# Building a nanobody against a PDZ domain groove

PDZ domains typically grip the tail of a partner protein in a shallow groove between a β-strand and an α-helix. A binder for such a site has a mixed problem to solve. It must fill a greasy pocket, satisfy the exposed backbone of a strand, and cope with a rim that carries both arginines and acids. This page follows one nanobody (VHH) against the PDZ domain-containing protein from Gammaproteobacteria, one substitution at a time. Every structure was modelled, and the effect of each change was judged from how favorably a structure prediction model scored the interface; nothing was measured.

Target sequence: PRENPVVSALGLQLSGVTAELRQRYRLRDDARGVIVTQVDPNSRAAERRVQAGDVILEVQNEAVNSPAEVTRRIDALKAEGRN

Starting nanobody sequence: QVQLVESGGGLVQAGGSLRLSCAASGRTFSIRAMGWFRQAQGKEREFVATIILIFGFIYYTNSVKGRFTISRDDATNTVYLQMNSLKPEDTAIYYCAADGSRYYSSRMSISAVDYWGQGTQVTVSS

Here is the predicted structure of the unmutated complex.
Amino acid sequence: PRENPVVSALGLQLSGVTAELRQRYRLRDDARGVIVTQVDPNSRAAERRVQAGDVILEVQNEAVNSPAEVTRRIDALKAEGRN
Amino acid sequence: QVQLVESGGGLVQAGGSLRLSCAASGRTFSIRAMGWFRQAQGKEREFVATIILIFGFIYYTNSVKGRFTISRDDATNTVYLQMNSLKPEDTAIYYCAADGSRYYSSRMSISAVDYWGQGTQVTVSS
């Protein structure tokens, strides 16, 4: 009943990278990970010029392949005090 | 283009502290990550710390974890490295680095760095 806290806090919509998204955003042919598909224009992310098409490859040297993985790893980092 | 200017280096006794600053200017909207590398005399430049500006993800090399803290001031496009409990082994030239890649990872690869600062010397005496 609530948005993913990381997605909501950052003002982003995320998706796992697919073949269609590689083509749409002109990513490299073997791109993997989690792509930003929308940015809330009123968000801190928009102020920092995050754009649709930006890709998260890994968090803390661990690959991420879904938005849920990004959320879990960020939450774990916050619990550990940003390690 | 982007220019990075480091400051805050110097001579300090072991156990002491220094705070390095790196001010970014120019086309800073293209920067997605900033960080610090260091190079001791006769050694290869090595990764110290990174901050992914957009997400605030922070990563440290193991030898400085718990002693060094990277942070940033969004208003001034400045990144800091607070270095506490300094050891003689921390003696090096410290370089600010910036990366504008649309592909975000926790650790900057030295080959992927788009912009380097001139470096600031940190010398820790015993």

Residues are numbered sequentially along each chain, not by an antibody scheme.

On the target, Leu10, Leu12, Ile56, Ile74 and Leu77 supply the greasy surface. The strand from Gly53 to Ile56 offers backbone groups, Arg44, Arg48 and Arg49 make one area strongly positive, and Asp54 and Glu58 add negative charge. In the starting model, the nanobody's CDR2 placed Phe55 and Phe57 on the greasy surface, while CDR3 ran along the strand and the loop after it. Arg32 in CDR1 paired with target Asp54.

## Gly56Asp

It seemed that Gly56Asp, when placed in the parent sequence, was inconsequential for binding, as far as the model could predict. Gly56, in CDR2, had no steady contact with the target. Asp56 formed salt bridges with target Arg44 and Arg48, as expected for an acid beside two bases. Elsewhere, however, Phe29 lost its contact with Arg49, Tyr59 its contact with Gln60, and the Ser106 side chain its hydrogen bond to Glu58. These losses may have offset the new charge pairing. The parent sequence was kept.

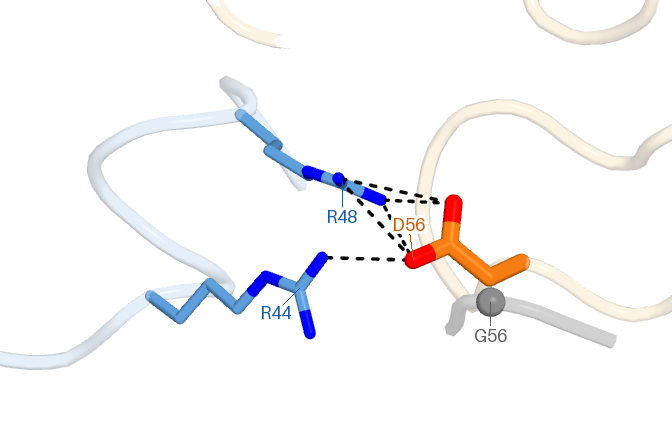
Close-up of Gly56Asp with target Arg44 and Arg48; the old side chain is gray, the new one orange and the target's residues blue. Dashes in these pictures mark polar contacts in a single prediction; the text follows the consensus of the predictions, so the two can differ.

## Phe29Trp

Swapping in Phe29Trp was predicted to leave the nanobody an equally good binder of the target. Phe29, in CDR1, lay against target Arg49. Trp29 kept that contact and added a hydrogen bond from its own backbone to Arg49, while Leu53 lost its backbone hydrogen bond to Arg48. A larger aromatic ring was apparently tolerated here without adding anything decisive. The parent sequence did not change.

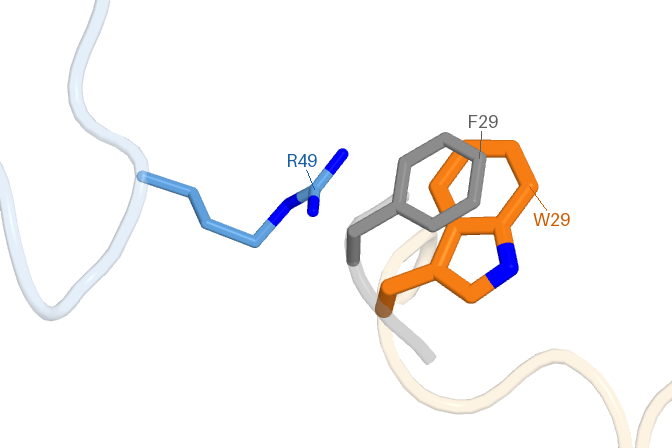
Close-up of Phe29Trp beside target Arg49.

## Ala112Gly

Benchmarked against the parent sequence, the Ala112Gly mutant was predicted to rank equally for binding. Position 112, in CDR3, had no steady contact with the target before or after the substitution. Some contacts appeared in CDR2 instead: Ile54 reached target Arg44 and Ala45, and Phe55 reached Ile74. These extra contacts did not translate into a better prediction, and nothing in the model explains why. Ala112 was retained.

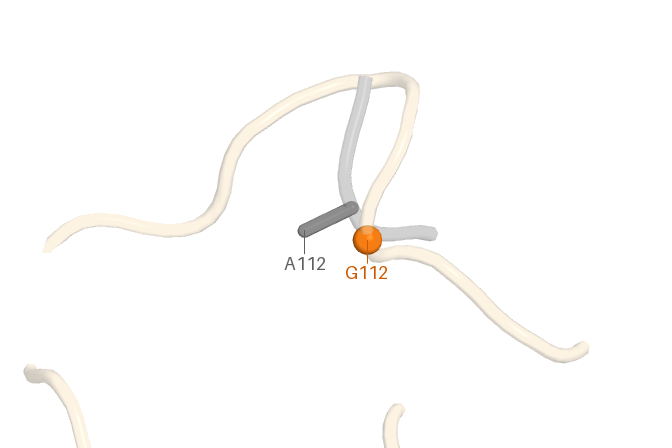
Close-up of Ala112Gly, where no target residue is close enough to be drawn.

## Arg102Asn

If Arg102Asn were made, binding of this nanobody to the target would probably be severely compromised. Arg102, in CDR3, used its side chain to hydrogen-bond to the backbone of target Tyr25 and Gly53, and its backbone paired with that of Val55. Asn102 could not be placed with confidence, so no contacts can be assigned to it. Asparagine is polar but shorter and uncharged, and probably could not replace the arginine's reach. Arg102 stayed.

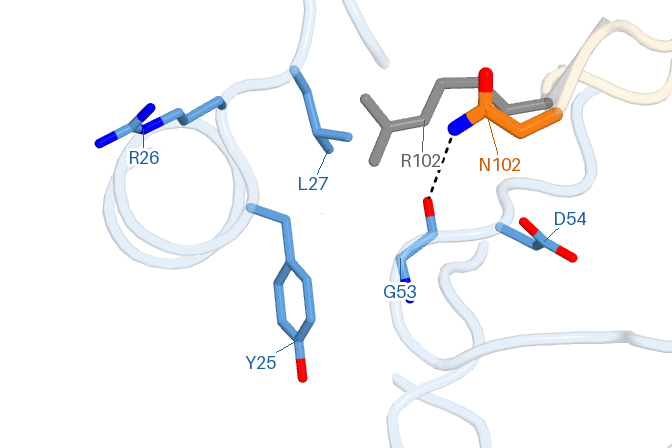
Close-up of Arg102Asn with target Tyr25, Arg26, Leu27, Gly53 and Asp54.

## Arg102Tyr

It seemed that Arg102Tyr, when placed in the parent sequence, was highly unfavorable to predicted binding. The starting contacts were those just described: side-chain hydrogen bonds to the backbone of target Tyr25 and Gly53, and backbone pairing with Val55. The model gave no reliable position for Tyr102. Tyrosine is large and can hydrogen-bond, but it lacks arginine's positive charge and long, flexible chain, which may be what this position requires. The parent sequence again remained in place.

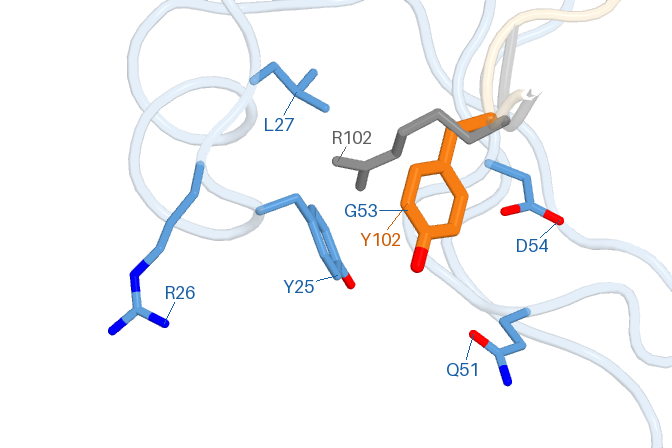
Close-up of Arg102Tyr with target Tyr25, Arg26, Leu27, Gln51, Gly53 and Asp54.

## Ser106Tyr

Swapping in Ser106Tyr was predicted to leave the nanobody a far weaker binder of the target. Ser106, in CDR3, was rich in hydrogen bonds. Both its backbone and its side chain bonded to target Glu58, and the side chain also reached the backbone of Gln60 and Asn61. Tyr106 kept only packing contacts, against Val59 and Gln60, and Tyr59 lost its contact with Gln60. The bulky ring was probably too large to preserve the small serine's bonding pattern. Ser106 was kept.

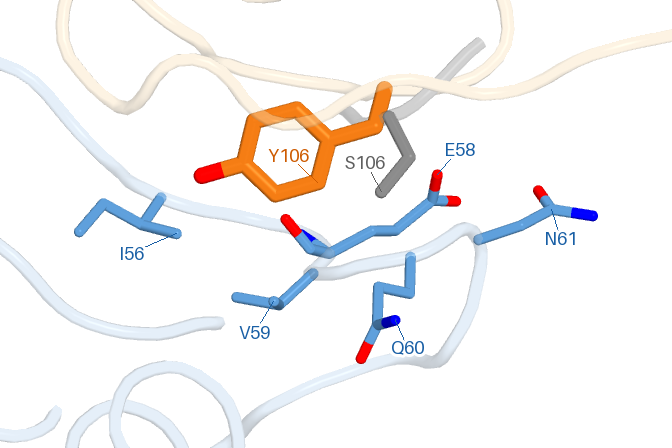
Close-up of Ser106Tyr with target Ile56, Glu58, Val59, Gln60 and Asn61.

## Leu53Arg

Benchmarked against the parent sequence, the Leu53Arg mutant was predicted to rank equally for binding. Leu53, in CDR2, touched the target mainly through a backbone hydrogen bond to Arg48. The Arg53 side chain instead bonded to the backbone of target Arg48 and Arg49 and lay against Arg48 and Val50. Nearby, Ile54 gained Ile56 and Phe55 gained Ile74, while Tyr104 lost Ile56. Placing a positive charge beside target arginines may have cancelled the benefit of the new contacts. Leu53 was retained.

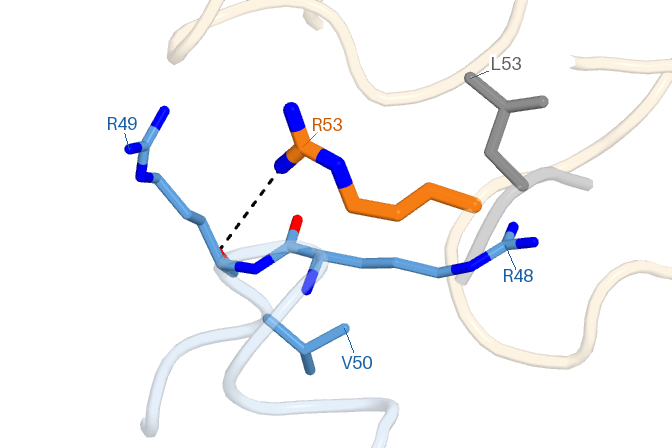
Close-up of Leu53Arg with target Arg48, Arg49 and Val50.

## Arg32Glu

If Arg32Glu were made, binding of this nanobody to the target would probably be severely compromised. Arg32, in CDR1, formed a salt bridge with target Asp54. Glu32 reversed the charge, and its position could not be modelled with confidence. An acid facing Asp54 would be expected to repel it, which is a likely reason for the large predicted loss. The parent sequence kept its arginine.

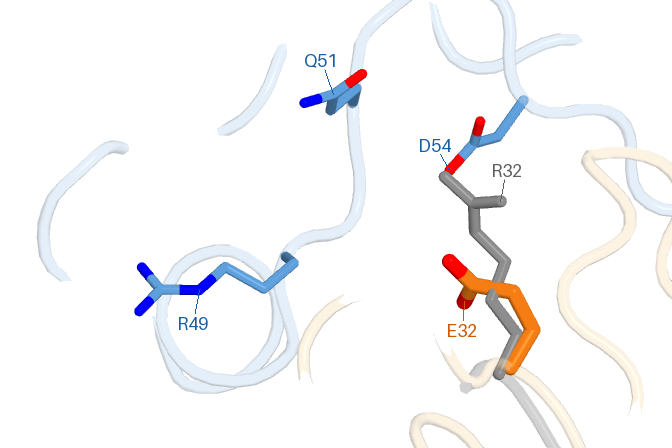
Close-up of Arg32Glu with target Arg49, Gln51 and Asp54.

## Ser106Lys

It seemed that Ser106Lys, when placed in the parent sequence, was highly unfavorable to predicted binding. Ser106 held its hydrogen bonds to target Glu58 and to the backbone of Gln60 and Asn61. A lysine might have been expected to pair with Glu58, yet the model settled on no dependable placement for it. Its long side chain probably could not reproduce the compact bonding of serine. The parent sequence was left as it was.

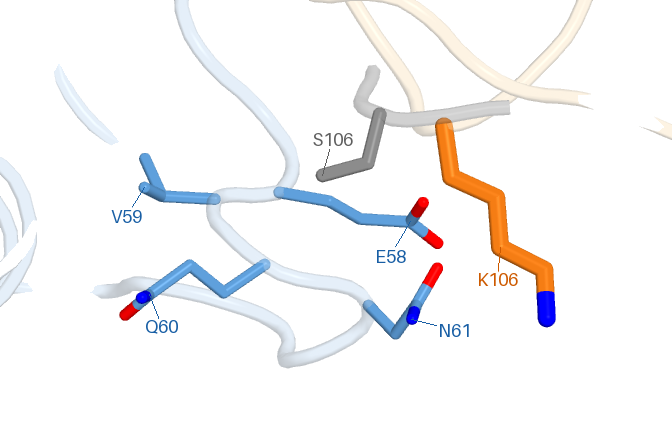
Close-up of Ser106Lys with target Glu58, Val59, Gln60 and Asn61.

## Tyr103Glu

Swapping in Tyr103Glu was predicted to leave the nanobody a weaker binder of the target. Tyr103, in CDR3, lay over target Arg28, Val55 and Leu57, and its side chain hydrogen-bonded to the backbone of Arg28. Glu103 formed a salt bridge with Arg28 but kept only Leu57 as a packing partner. Elsewhere, Ile54 gained Arg44 and Ala45, and Asn77 gained a hydrogen bond to Arg48, while Leu53 and Asp74 lost their bonds to Arg48. The new charge pair probably did not repay the lost aromatic surface. Tyr103 remained.

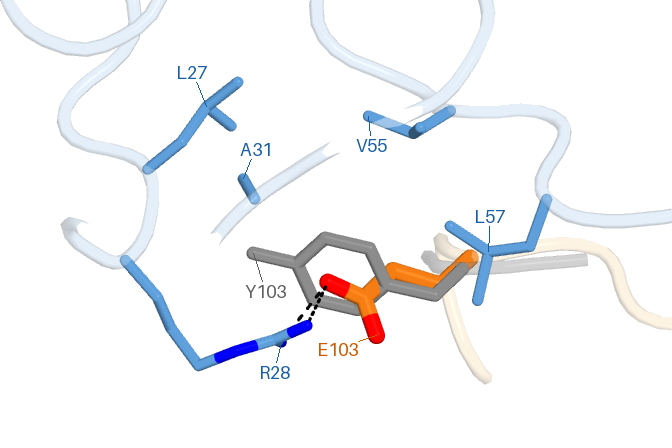
Close-up of Tyr103Glu with target Leu27, Arg28, Ala31, Val55 and Leu57.

## Arg107His

Benchmarked against the parent sequence, the Arg107His mutant was predicted to rank equally for binding. Arg107, in CDR3, made only marginal contact with target Glu58 and Asn61. His107 gained a backbone hydrogen bond to Glu58, and Ile54 and Asp74 picked up contacts with Ala45 and Arg48 respectively. With so little contact at the outset, the original side chain probably contributed little that could be lost. Arg107 was kept.

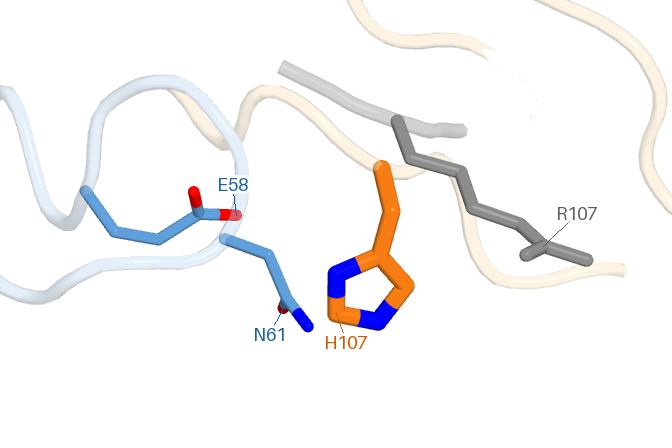
Close-up of Arg107His with target Glu58 and Asn61.

## Phe29Tyr

If Phe29Tyr were made, binding of this nanobody to the target would probably be untouched. Tyr29 lay against target Arg49 just as Phe29 had, and Leu53 lost its backbone hydrogen bond to Arg48. The added hydroxyl found no partner on the target, which fits the lack of any predicted gain. The aromatic ring was preserved, as it had been with tryptophan. Phe29 stayed in the parent sequence.

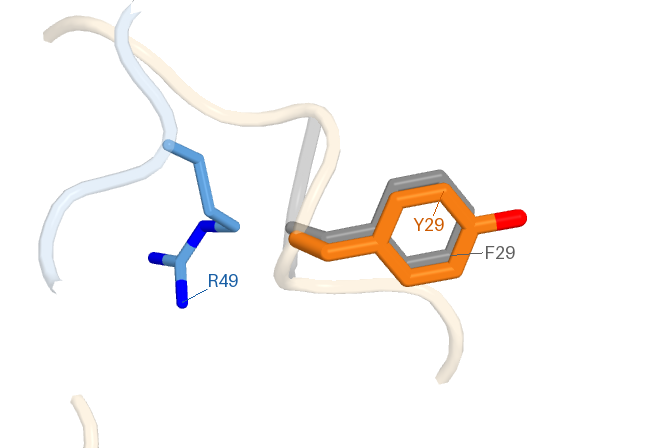
Close-up of Phe29Tyr beside target Arg49.

## Tyr103Trp

It seemed that Tyr103Trp, when placed in the parent sequence, was highly unfavorable to predicted binding. Tyr103 combined packing on target Arg28, Val55 and Leu57 with a side-chain hydrogen bond to the backbone of Arg28. Trp103 is also aromatic, but the model could not settle its position. Its greater bulk may not have fitted the space that tyrosine occupied. The parent sequence carried on with Tyr103.

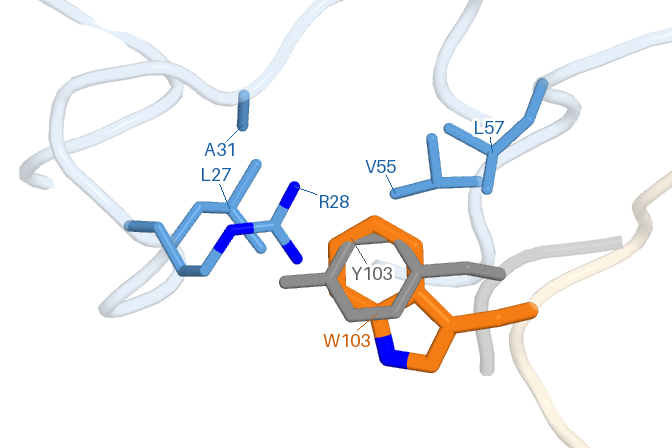
Close-up of Tyr103Trp with target Leu27, Arg28, Ala31, Val55 and Leu57.

## Ser106Thr

Swapping in Ser106Thr was predicted to leave the nanobody a stronger binder of the target. Thr106 kept both backbone and side-chain hydrogen bonds to target Glu58 and the side-chain bond to the backbone of Gln60, though not the one to Asn61. It also lay against Val59. Ile54 gained Arg44 and Ala45, and Phe57 gained Arg73, while Leu53 and Asp74 lost their bonds to Arg48. Threonine keeps serine's hydroxyl and adds one methyl group, a probable reason for the improvement. Ser106Thr was carried forward into a new parent sequence.

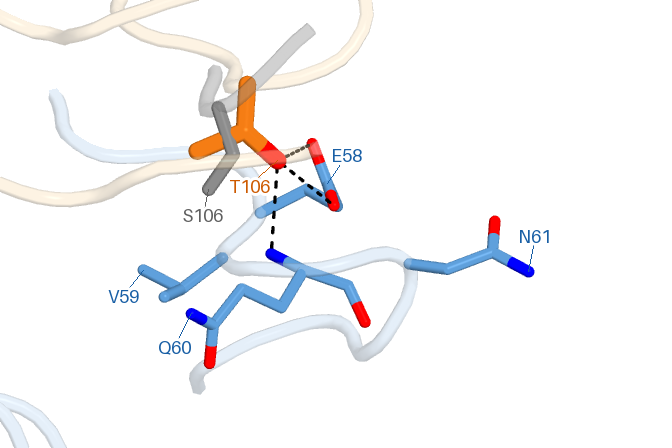
Close-up of Ser106Thr with target Glu58, Val59, Gln60 and Asn61.

## Phe57Leu

Benchmarked against the new parent sequence, the Phe57Leu mutant was predicted to rank far lower for binding. Phe57, in CDR2, covered target Val59, Arg73, Ile74 and Leu77. Leu57 held on to Ile74 and Leu77 only. Arg32 also lost its hydrogen bond to the backbone of Arg49, and Ile54 lost Arg44 and Ala45, while Ser105 gained a contact with Glu58. The smaller, non-aromatic side chain probably covered too little of the greasy surface. Phe57 was retained alongside Thr106.

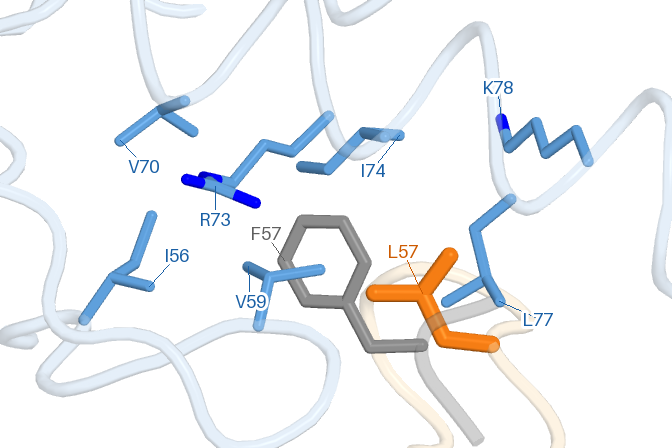
Close-up of Phe57Leu with target Ile56, Val59, Val70, Arg73, Ile74, Leu77 and Lys78.

## Tyr104Phe

If Tyr104Phe were made, binding of this nanobody to the target would probably be compromised. Tyr104, in CDR3, hydrogen-bonded to target Asp54 through its side chain, while its backbone paired with Val55 and Leu57. Phe104 kept the backbone pairing and the packing on Asp54 but lost the side-chain bond. Ile54 and Phe57 also lost contacts with the helix side, and Arg32 and Ser105 gained contacts with Gln51 and Glu58. The missing hydroxyl is the likeliest cause. The parent sequence kept Tyr104.

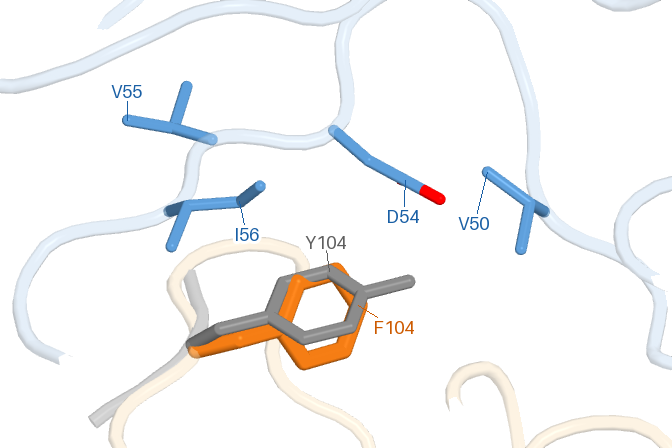
Close-up of Tyr104Phe with target Val50, Asp54, Val55 and Ile56.

## Arg32Leu

It seemed that Arg32Leu, when placed in the parent sequence, was unfavorable to predicted binding. Arg32 formed a salt bridge with target Asp54 and a hydrogen bond to the backbone of Arg49. Leu32 only grazed Arg48. Arg102 gained contacts with Arg49 and Gln51, and Asp74 regained its salt bridge with Arg48, but Ile54 and Ile58 lost contacts. An uncharged side chain cannot pair with Asp54, which probably accounts for much of the loss. Arg32 was kept.

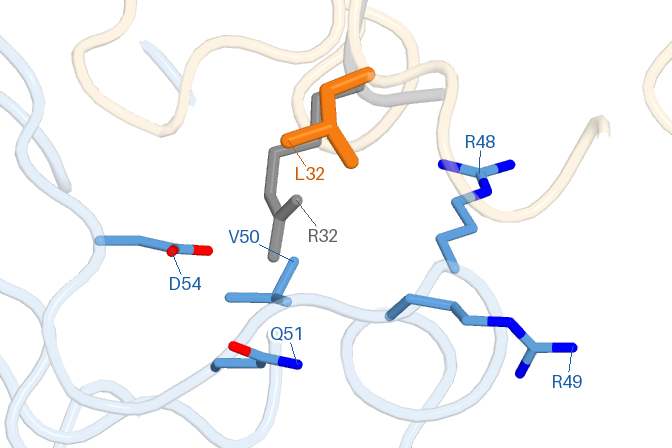
Close-up of Arg32Leu with target Arg48, Arg49, Val50, Gln51 and Asp54.

## Phe55Met

Swapping in Phe55Met was predicted to leave the nanobody a far weaker binder of the target. Phe55, in CDR2, filled the greasy surface formed by target Leu10, Leu12, Ile56 and Ile74. Met55 kept Leu12 and gained Val50 but lost the other three. Ile54 also lost Arg44 and Ala45, and the hydrogen bonds of Arg32 and Arg102 shifted. Methionine is greasy too, so the aromatic ring itself probably mattered. The parent sequence stayed unchanged.

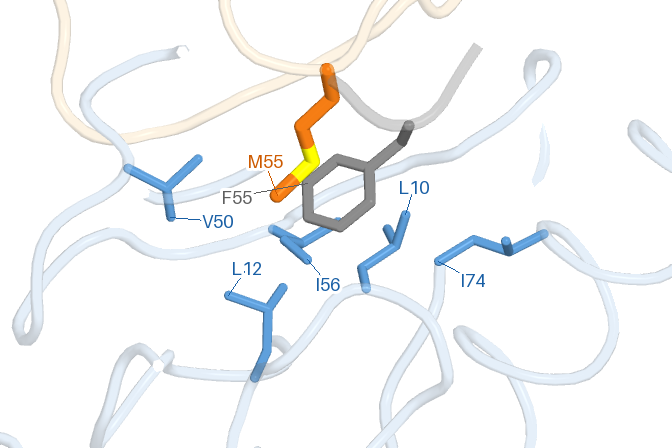
Close-up of Phe55Met with target Leu10, Leu12, Val50, Ile56 and Ile74.

## Tyr59Leu

Benchmarked against the parent sequence, the Tyr59Leu mutant was predicted to rank higher for binding. Tyr59, at the end of CDR2, lay against target Gln60 and Asn61, and Leu59 touched the same two residues. Ile54 lost its contact with Arg44, and Thr106 lost Val59. The contacts therefore do not explain the improvement; they show only that the ring and hydroxyl were not needed to cover this spot. Tyr59Leu joined Ser106Thr in the parent sequence.

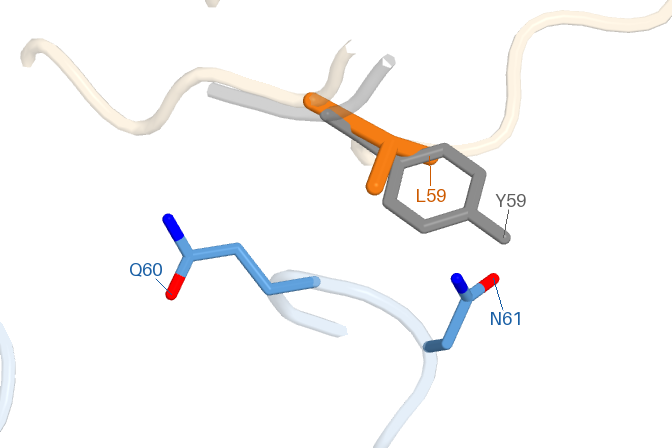
Close-up of Tyr59Leu with target Gln60 and Asn61.

## The final sequence

The best design overall was the Tyr59Leu/Ser106Thr mutant, predicted to bind far better than the starting nanobody. Its modelled interface was confident and kept the main contacts of CDR2 and CDR3. Arg107, unchanged in sequence, now formed a salt bridge with target Glu58.

Final nanobody sequence: QVQLVESGGGLVQAGGSLRLSCAASGRTFSIRAMGWFRQAQGKEREFVATIILIFGFILYTNSVKGRFTISRDDATNTVYLQMNSLKPEDTAIYYCAADGSRYYSTRMSISAVDYWGQGTQVTVSS

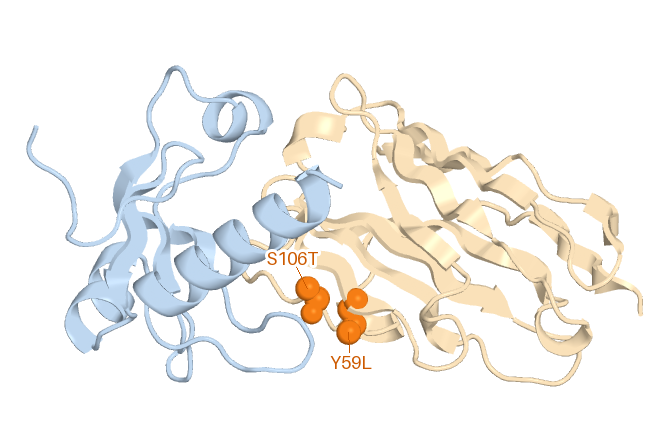
The whole final complex, with the target pale blue, the nanobody pale orange and the side chains that differ from the start shown as orange spheres.

## What this target wants from a binder

The predictions favor aromatic side chains on the greasy surface. Phe55 should cover Leu10, Leu12, Ile56 and Ile74, and Phe57 should cover Val59, Ile74 and Leu77; methionine at the first and leucine at the second were poor substitutes. Both were tested only with Thr106 present.

Along the strand, the predictions favor Arg102 for its reach to the backbone of Tyr25 and Gly53, and Tyr104 for its hydroxyl bond to Asp54. Tyr103 suited its place better than an acid or a larger ring. Arg32 should stay positive to pair with Asp54, since both a neutral and a negative replacement were predicted to weaken binding.

Position 106 favors a small side chain with a hydroxyl, threonine above serine, and bulky or long replacements are best avoided. Leucine is favored at position 59, although the reason is unclear and it was tried only alongside Thr106.

Positions 29, 53, 56, 107 and 112 tolerated the changes tried, so they offer freedom more than gain. Gly56Asp and Leu53Arg carry a further caution: a new salt bridge or hydrogen bond at the rim need not improve the predicted binding when other contacts shift in response.